Scientist: The target is a ChrR-like cupin domain-containing protein from Pseudomonadota.

Target sequence: MSDAPNMSEQIAGQGGMIPAHGLTAAIHIGESDLPFVDLGDGSKLQLLQVDLNQGLWVVRTKFAPGYKVDKHYHTGSVFAVTLEGSWYYKEYPDYVNTKGSYLYEPAHSVHTLTVSEDNEGETDVWFAIYGANINVDDDGNVIGIVDAQSILAAYQGLCEAQGLSSEKVIVLGAPT

Starting minibinder: SFDRLLEFFRRFLKGNGVREEDLEEFEREFERIRERNGGDDEISPEDFRRLFKLFQRIFFARRR

This is the structural model for those sequences.
Amino acid sequence: MSDAPNMSEQIAGQGGMIPAHGLTAAIHIGESDLPFVDLGDGSKLQLLQVDLNQGLWVVRTKFAPGYKVDKHYHTGSVFAVTLEGSWYYKEYPDYVNTKGSYLYEPAHSVHTLTVSEDNEGETDVWFAIYGANINVDDDGNVIGIVDAQSILAAYQGLCEAQGLSSEKVIVLGAPT
Amino acid sequence: SFDRLLEFFRRFLKGNGVREEDLEEFEREFERIRERNGGDDEISPEDFRRLFKLFQRIFFARRR
């Protein structure tokens, strides 16, 4: 059984369109390997991974009690797992995310992330995000855009400004 | 130091297509923080958060 041909090797031999293995080893990031950078709005950001060709960005965020973000929508899908605390979208107040909750957001969803002022500690959420977050004002005008390339640049810059290392962020693909 | 931090943010924001008006606003806020601290190289945590909030707003602002 261990001598059977590897499927990855078979696929790679068919013209080289798909690498035999892609990554040759698992990549591990411990919680202390990358800093949580204070964003000044009641949140802290740890950037774990980007894929610049797919527009993927994977983050872990910590929100102070009472944190509110301006209304925004996503051009791609969002996946979230809540690690601690609680939060909800103002548009769906009955669907409170707590430890262990899984949230899927389809592309083009509009949301207002809300963290209760009554929370006793930080709310800790892991997100995988495809595409861009489009921040809008109350009139629906676009006031900001966050995507994999811009969040990587911002995280690297904020780390450098604070004398912190961002070198362990998993960066796949190439900037366009 | 304040000078090094300001130069970093100026280069970073300009290189990422931030509008000149927004860059000028950032520089004015940076100078106000410097004046408030009496030229000291240490920024209070609250001033640092104000600066980062302004950075966040102008860096992720819609660009054309």

All structures and binding effects here are a model's predictions, and none has been measured.

What does F12S+F59T do to the binder?

Colleague: It is predicted to bind more weakly. Aromatic side chains in the first and third helices become small and polar. Neither this mutant nor the starting design docks convincingly, so contacts can't explain the difference, and we keep the original.

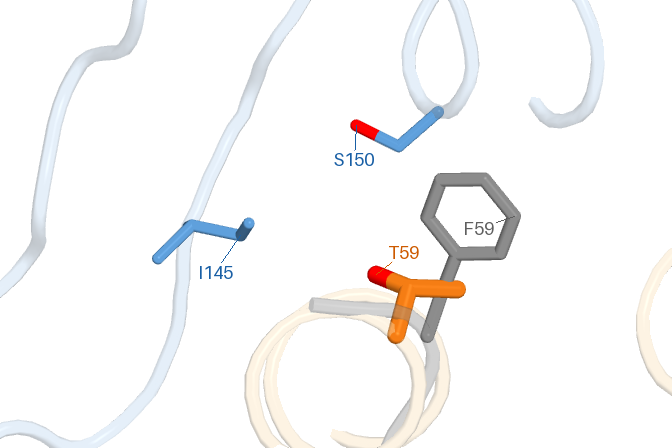
F59T near target Ile145 and Ser150 in superimposed designs, with the old side chain gray, the new one orange and target residues blue. Throughout, dashed lines are the polar contacts of just the one model drawn; only those that persist from model to model count as bonds in the text.

Scientist: And F60M+A61E?

Colleague: The predicted effect is negative. It puts a flexible side chain at the end of the third helix and a charge in the tail beyond. The placement is still uncertain, and we stay with the starting design.

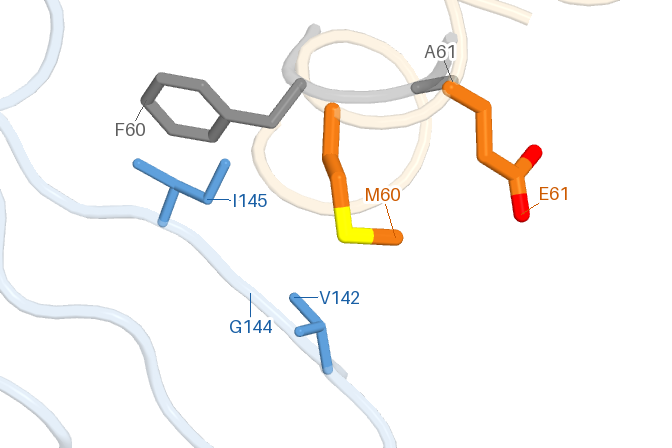
F60M+A61E in superimposed designs, with target Val142, Gly144 and Ile145.

Scientist: What about F8V+R62A?

Colleague: That is expected to hurt. It trims side chains in the first helix and the tail, again without a reliable binding position to interpret. Neither replacement stays.

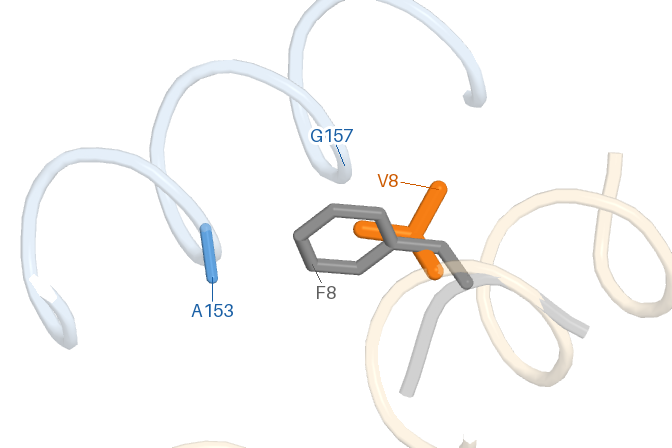
F8V in superimposed designs, with target Ala153 and Gly157.

Scientist: How does F52T+A61Y fare?

Colleague: It is predicted to bind more tightly and becomes the best design so far. The binder now has a credible docked position. Its Thr52, in the third helix, sits against target Leu39 in a loop and Leu158 in a helix, while Tyr61 in the tail meets target Asn135 and Ile143. Threonine may fit where phenylalanine was too bulky, or tyrosine may add useful surface; their effects can't be separated.

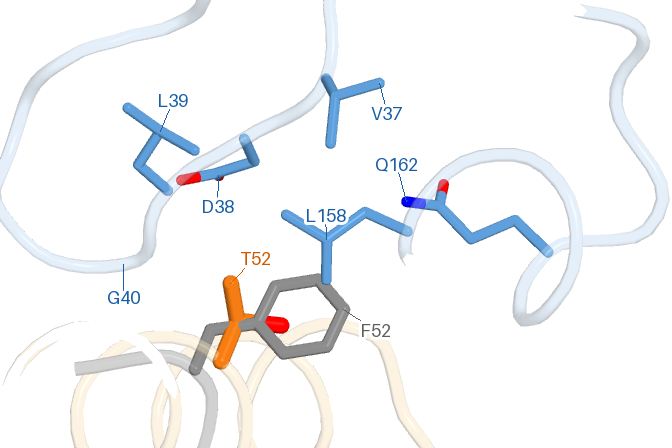
F52T among target Val37, Asp38, Leu39, Gly40, Leu158 and Gln162.

Scientist: Building on that, what does R49F do?

Colleague: It is predicted to diminish binding, so we keep Arg49. From the binder's third helix, that arginine lies along target Asp38 and Gly40 and forms a salt bridge with Asp38. Phenylalanine can't pair with an acid, and the docking becomes uncertain. This acidic loop seems to suit a positive side chain.

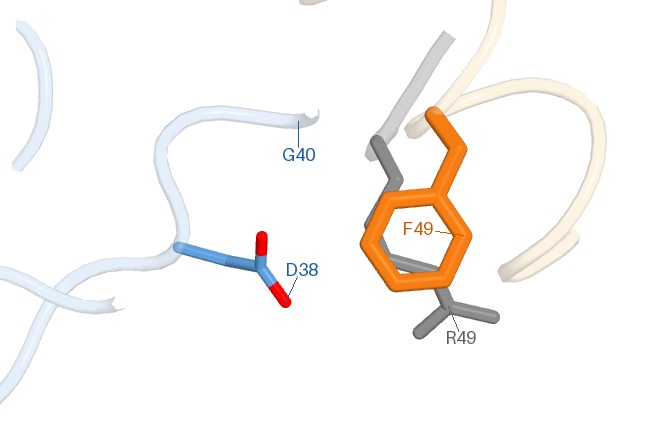
R49F beside target Asp38 and Gly40.

Scientist: What happens with F60S+R62Y?

Colleague: The predicted effect is strongly negative, and both are dropped. Binder Phe60 nestles against target Val146, Ser150, Ile151 and Ala154, with its backbone hydrogen-bonded to that of Ile145. Binder Arg62 only grazes target Ile143. The mutant has no dependable placement. Losing the ring from that largely nonpolar patch is the likelier cause, though Tyr62 may contribute.

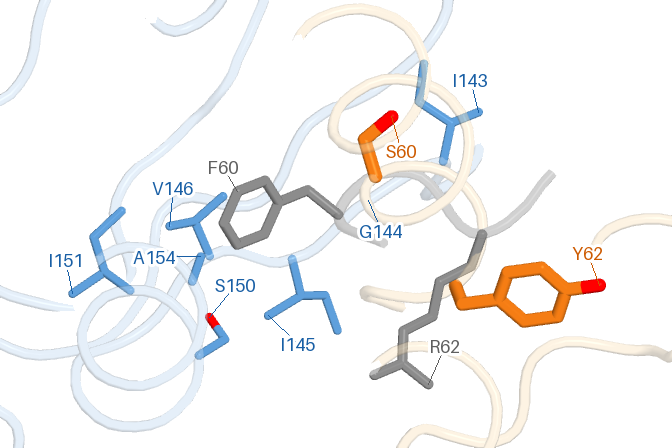
F60S+R62Y in superimposed designs, with target Ile143, Ile145, Val146, Ser150, Ile151 and Ala154.

Scientist: And F12E+F60Q?

Colleague: It is predicted to bind much more weakly, so neither stays. Binder Phe12 had rested on target Ala153, and Phe60 loses its ring here too. With polar groups replacing both, a clear docking mode disappears. Covering nonpolar surface with such groups is probably costly, since they give up water for little in return.

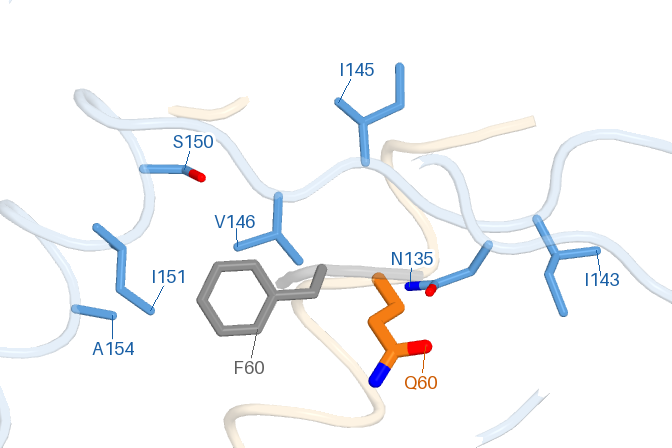
F60Q in superimposed designs, with target Asn135, Ile145, Val146, Ser150, Ile151 and Ala154.

Scientist: What does F8I+F12V give?

Colleague: It is predicted to boost binding greatly, making it the best design so far. Both positions face the target helix. Binder Phe8 lay against Gly157 and Glu160, whereas Ile8 meets Glu160 and Ala161. Val12 just brushes Ala153 and Gly157. Binder Arg11 gains a salt bridge with target Glu160, although Arg49 leaves Gly40. Alanine and glycine make a flat surface, so smaller hydrophobic side chains may let the helices settle together better.

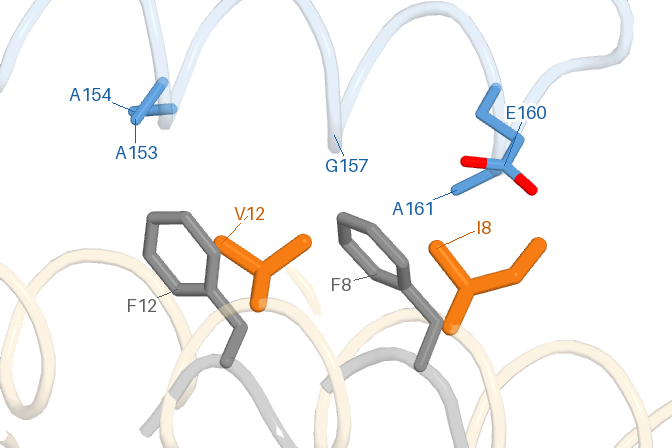
F8I+F12V facing target Ala153, Ala154, Gly157, Glu160 and Ala161.

Scientist: How about I8H+R11S?

Colleague: That is expected to hurt a great deal. Binder His8 keeps the contacts with target Glu160 and Ala161 and even hydrogen-bonds to the backbone of Gly157. But Ser11 makes no lasting contact, and the salt bridge to Glu160 is gone. That loss, a polar ring at position 8, or both could be responsible. Ile8 and Arg11 remain.

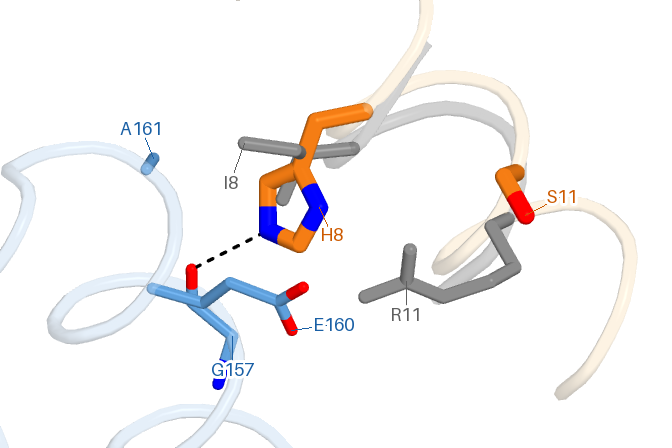
I8H+R11S beside target Gly157, Glu160 and Ala161.

Scientist: What is the effect of Q56H+F60W?

Colleague: The predicted effect is negative, and we keep neither. Binder Gln56, in the third helix, hydrogen-bonds to the backbone of target Leu39, while His56 only skims Leu39 and Asp41. Trp60 preserves the contacts of Phe60, which points tentatively to histidine as the problem. A new salt bridge from binder Arg4 to target Glu160 evidently doesn't compensate.

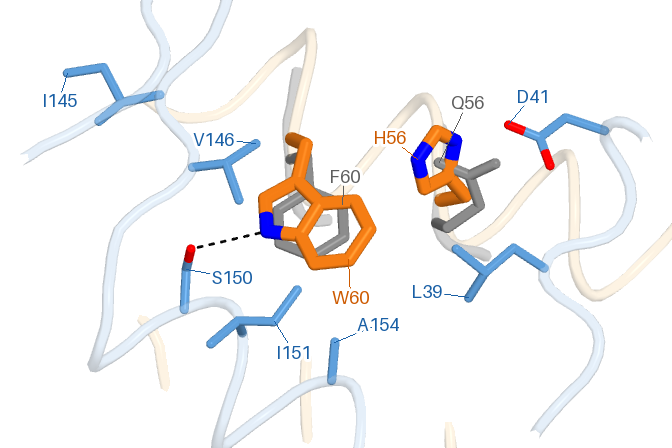
Q56H+F60W with target Leu39, Asp41, Ile145, Val146, Ser150, Ile151 and Ala154.

Scientist: And Q56L by itself?

Colleague: This mutant is predicted to bind more tightly and is now the best design so far. Binder Leu56 gives up the hydrogen bond but fits against both target Leu39 and Leu158, and Arg49 returns to Gly40. Burying hydrophobic surface between those leucines appears to be worth more than the polar bond.

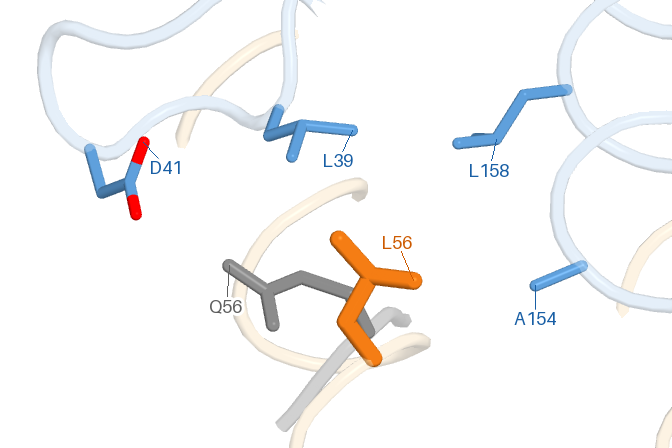
Q56L among target Leu39, Asp41, Ala154 and Leu158.

Scientist: What about F60W+R64L?

Colleague: Predicted binding is about the same, so they aren't adopted. Binder Trp60 retains the backbone bond and the nonpolar neighbors but loses target Ser150. At the tail's tip, Leu64 rests on target Val142 and Ile145, where arginine only grazed Val142. Meanwhile, binder Phe48 gains target Ala161 as Leu5 and Phe9 lose it. The changes may cancel, and position 60 seems to tolerate another aromatic ring.

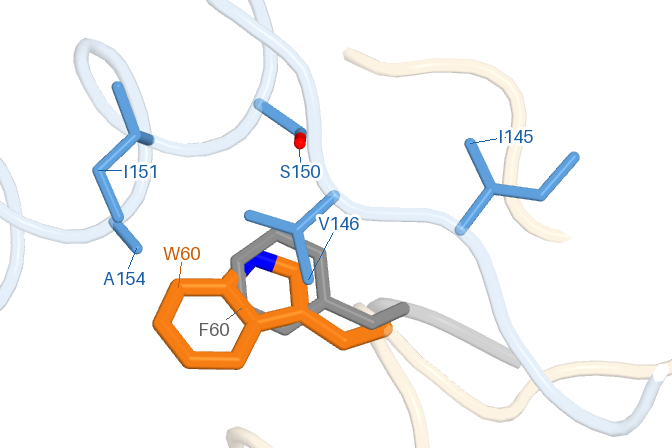
F60W against target Ile145, Val146, Ser150, Ile151 and Ala154.

Scientist: How does R49Y+L56G do?

Colleague: It is predicted to diminish binding sharply, and both are discarded. Binder Tyr49 keeps target Gly40 but loses Asp38, and Gly56 has no side chain to reach Leu39 or Leu158. The disruption spreads: binder Thr52 leaves Leu158, and Phe60 loses its backbone bond to Ile145. Glycine probably leaves a cavity and may loosen the helix, though removing Arg49 was also unfavorable on its own.

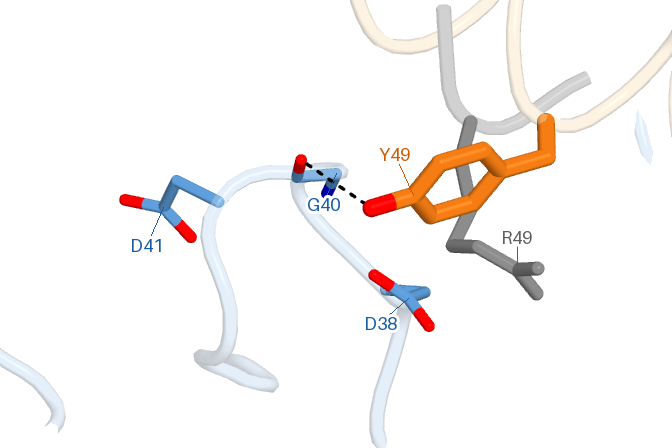
R49Y near target Asp38, Gly40 and Asp41.

Scientist: What does K53R do?

Colleague: It leaves predicted binding essentially unchanged, so Lys53 stays. That lysine, in the binder's third helix, lies against target Gly40. Arginine keeps the contact and adds a hydrogen bond to the Gly40 backbone, while binder Tyr61 bonds to target Asn135. Exposed hydrogen bonds compete with water, which may be why these bring no clear gain.

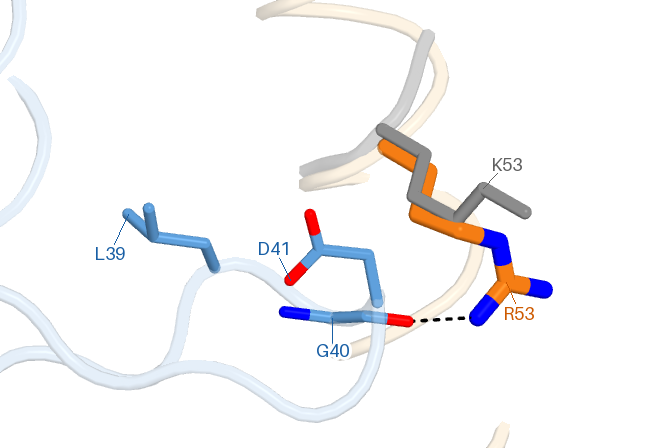
K53R beside target Leu39, Gly40 and Asp41.

Scientist: And N16Q+F59L?

Colleague: That is expected to help, and it becomes the best design so far. In the binder's first helix, the longer Gln16 settles on target Ala153, which asparagine hardly reached. In the third, Leu59 keeps target Ala154 but gives up Ser150. Nearby contacts shift, with binder Val12 closing on Ala153 and Phe60 leaving Ala154. The pair may fit the flat target helix better, but neither earns the credit alone.

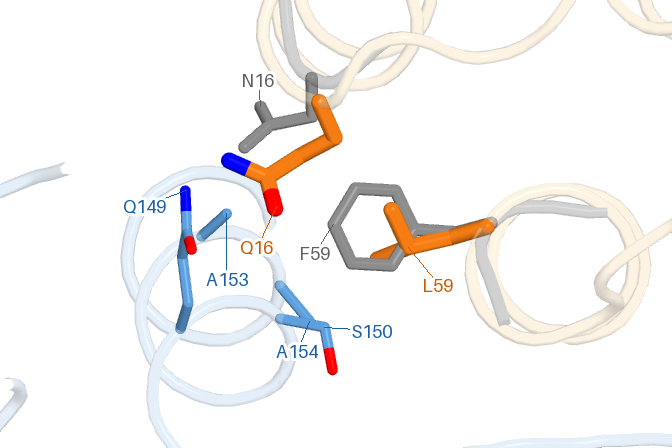
N16Q+F59L facing target Gln149, Ser150, Ala153 and Ala154.

Scientist: What comes of R50K+R62P?

Colleague: The predicted effect is neutral, and neither is carried forward. Binder position 50 has no persistent target contact with either side chain, and Pro62 brushes target Ile143 just as arginine did.

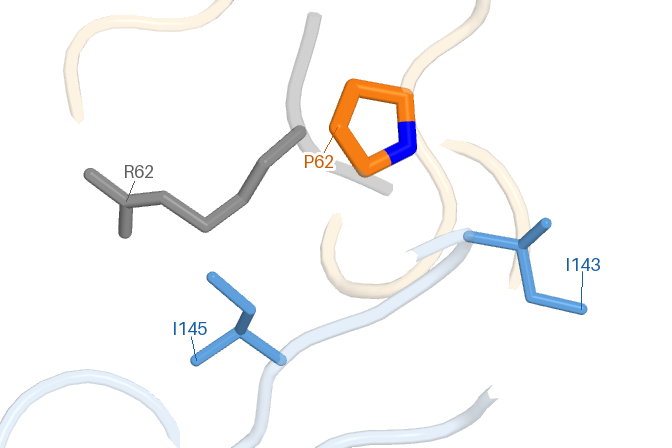
R62P near target Ile143 and Ile145.

Scientist: What about K53R+R62P?

Colleague: Together they are predicted to boost binding, giving a new best design so far. Where lysine only rested on target Gly40, binder Arg53 also forms a salt bridge with Asp41 and a hydrogen bond to the Leu39 backbone. Pro62 now lies against target Val142, Ile143 and Ile145, while Tyr61 leaves Ile143. Binder Gln16 also bonds to target Gln149, and Arg49 to the Gly40 backbone.

Each replacement appeared earlier in a mutant with no predicted gain, so context seems to matter. A stiffer tail and a better-anchored helix may reinforce each other.

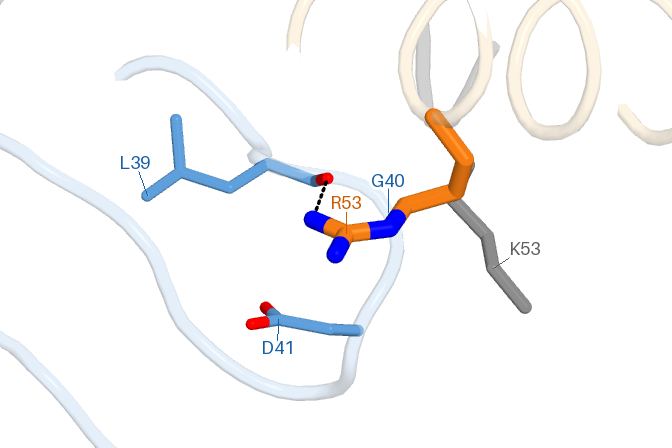
K53R with target Leu39, Gly40 and Asp41.

Scientist: And R53I+L56Y?

Colleague: It is predicted to bind more weakly, so both are rejected. Binder Ile53 keeps target Gly40 but can form neither the salt bridge nor the hydrogen bond. Tyr56 touches target Leu39 and loses Leu158, as does Thr52, and Phe60 loses its backbone bond to Ile145. Tyrosine may be too large for the space leucine filled, but the lost charge could matter as much.

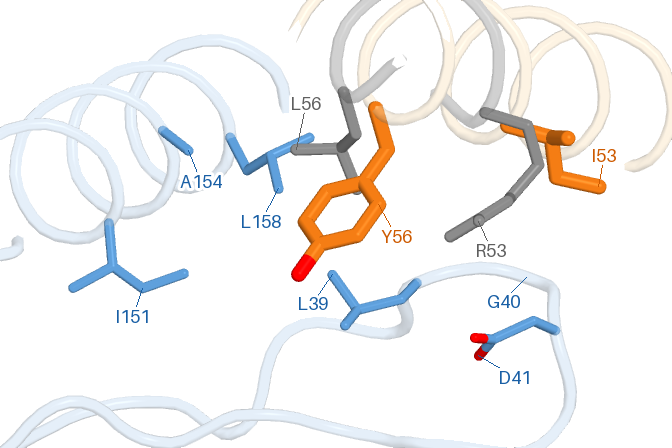
R53I+L56Y among target Leu39, Gly40, Asp41, Ile151, Ala154 and Leu158.

Scientist: Which design is best overall?

Colleague: The one carrying F8I+F12V+N16Q+F52T+K53R+Q56L+F59L+A61Y+R62P. It is predicted to bind much more tightly than the starting design, with a confidently modelled interface.

Final sequence: SFDRLLEIFRRVLKGQGVREEDLEEFEREFERIRERNGGDDEISPEDFRRLTRLFLRILFYPRR

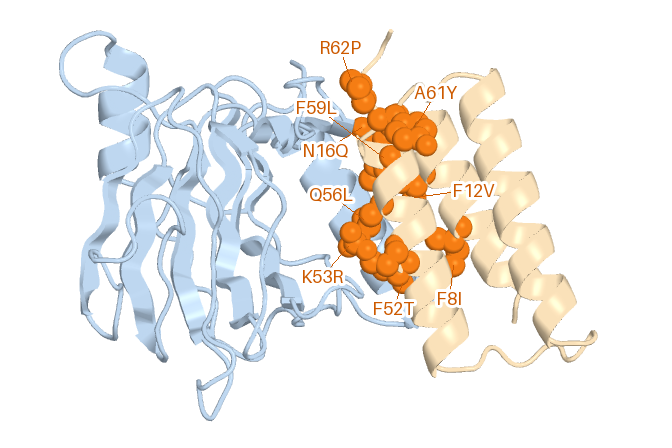
The final complex, with the target pale blue, the binder pale orange and side chains that differ from the start as orange spheres.

Scientist: So what does this target want from a binder?

Colleague: The predictions favor compact hydrophobic side chains along the target helix from Ala153 to Ala161, as with binder Ile8, Val12 and Leu59, supported by Leu5, Phe9, Phe48 and Phe55. Target Leu39 and Leu158 suit a small residue at binder position 52 and leucine at 56. Position 60 favors an aromatic ring near target Val146 and Ser150, with its backbone bonded to Ile145, and Pro62 covers the nonpolar surface beside it.

Around that core, the predictions favor polar partners: binder Arg4 and Arg11 for target Glu160, Arg49 and Arg53 for the acidic loop from Asp38 to Asp41, and Gln16 for Gln149. They argue against removing the arginines at 11, 49 and 53, placing serine or glutamine at 60, or putting glycine or a ring at 56. Bulky rings at 8 and 12 also look less suitable, though much of this evidence comes from paired replacements.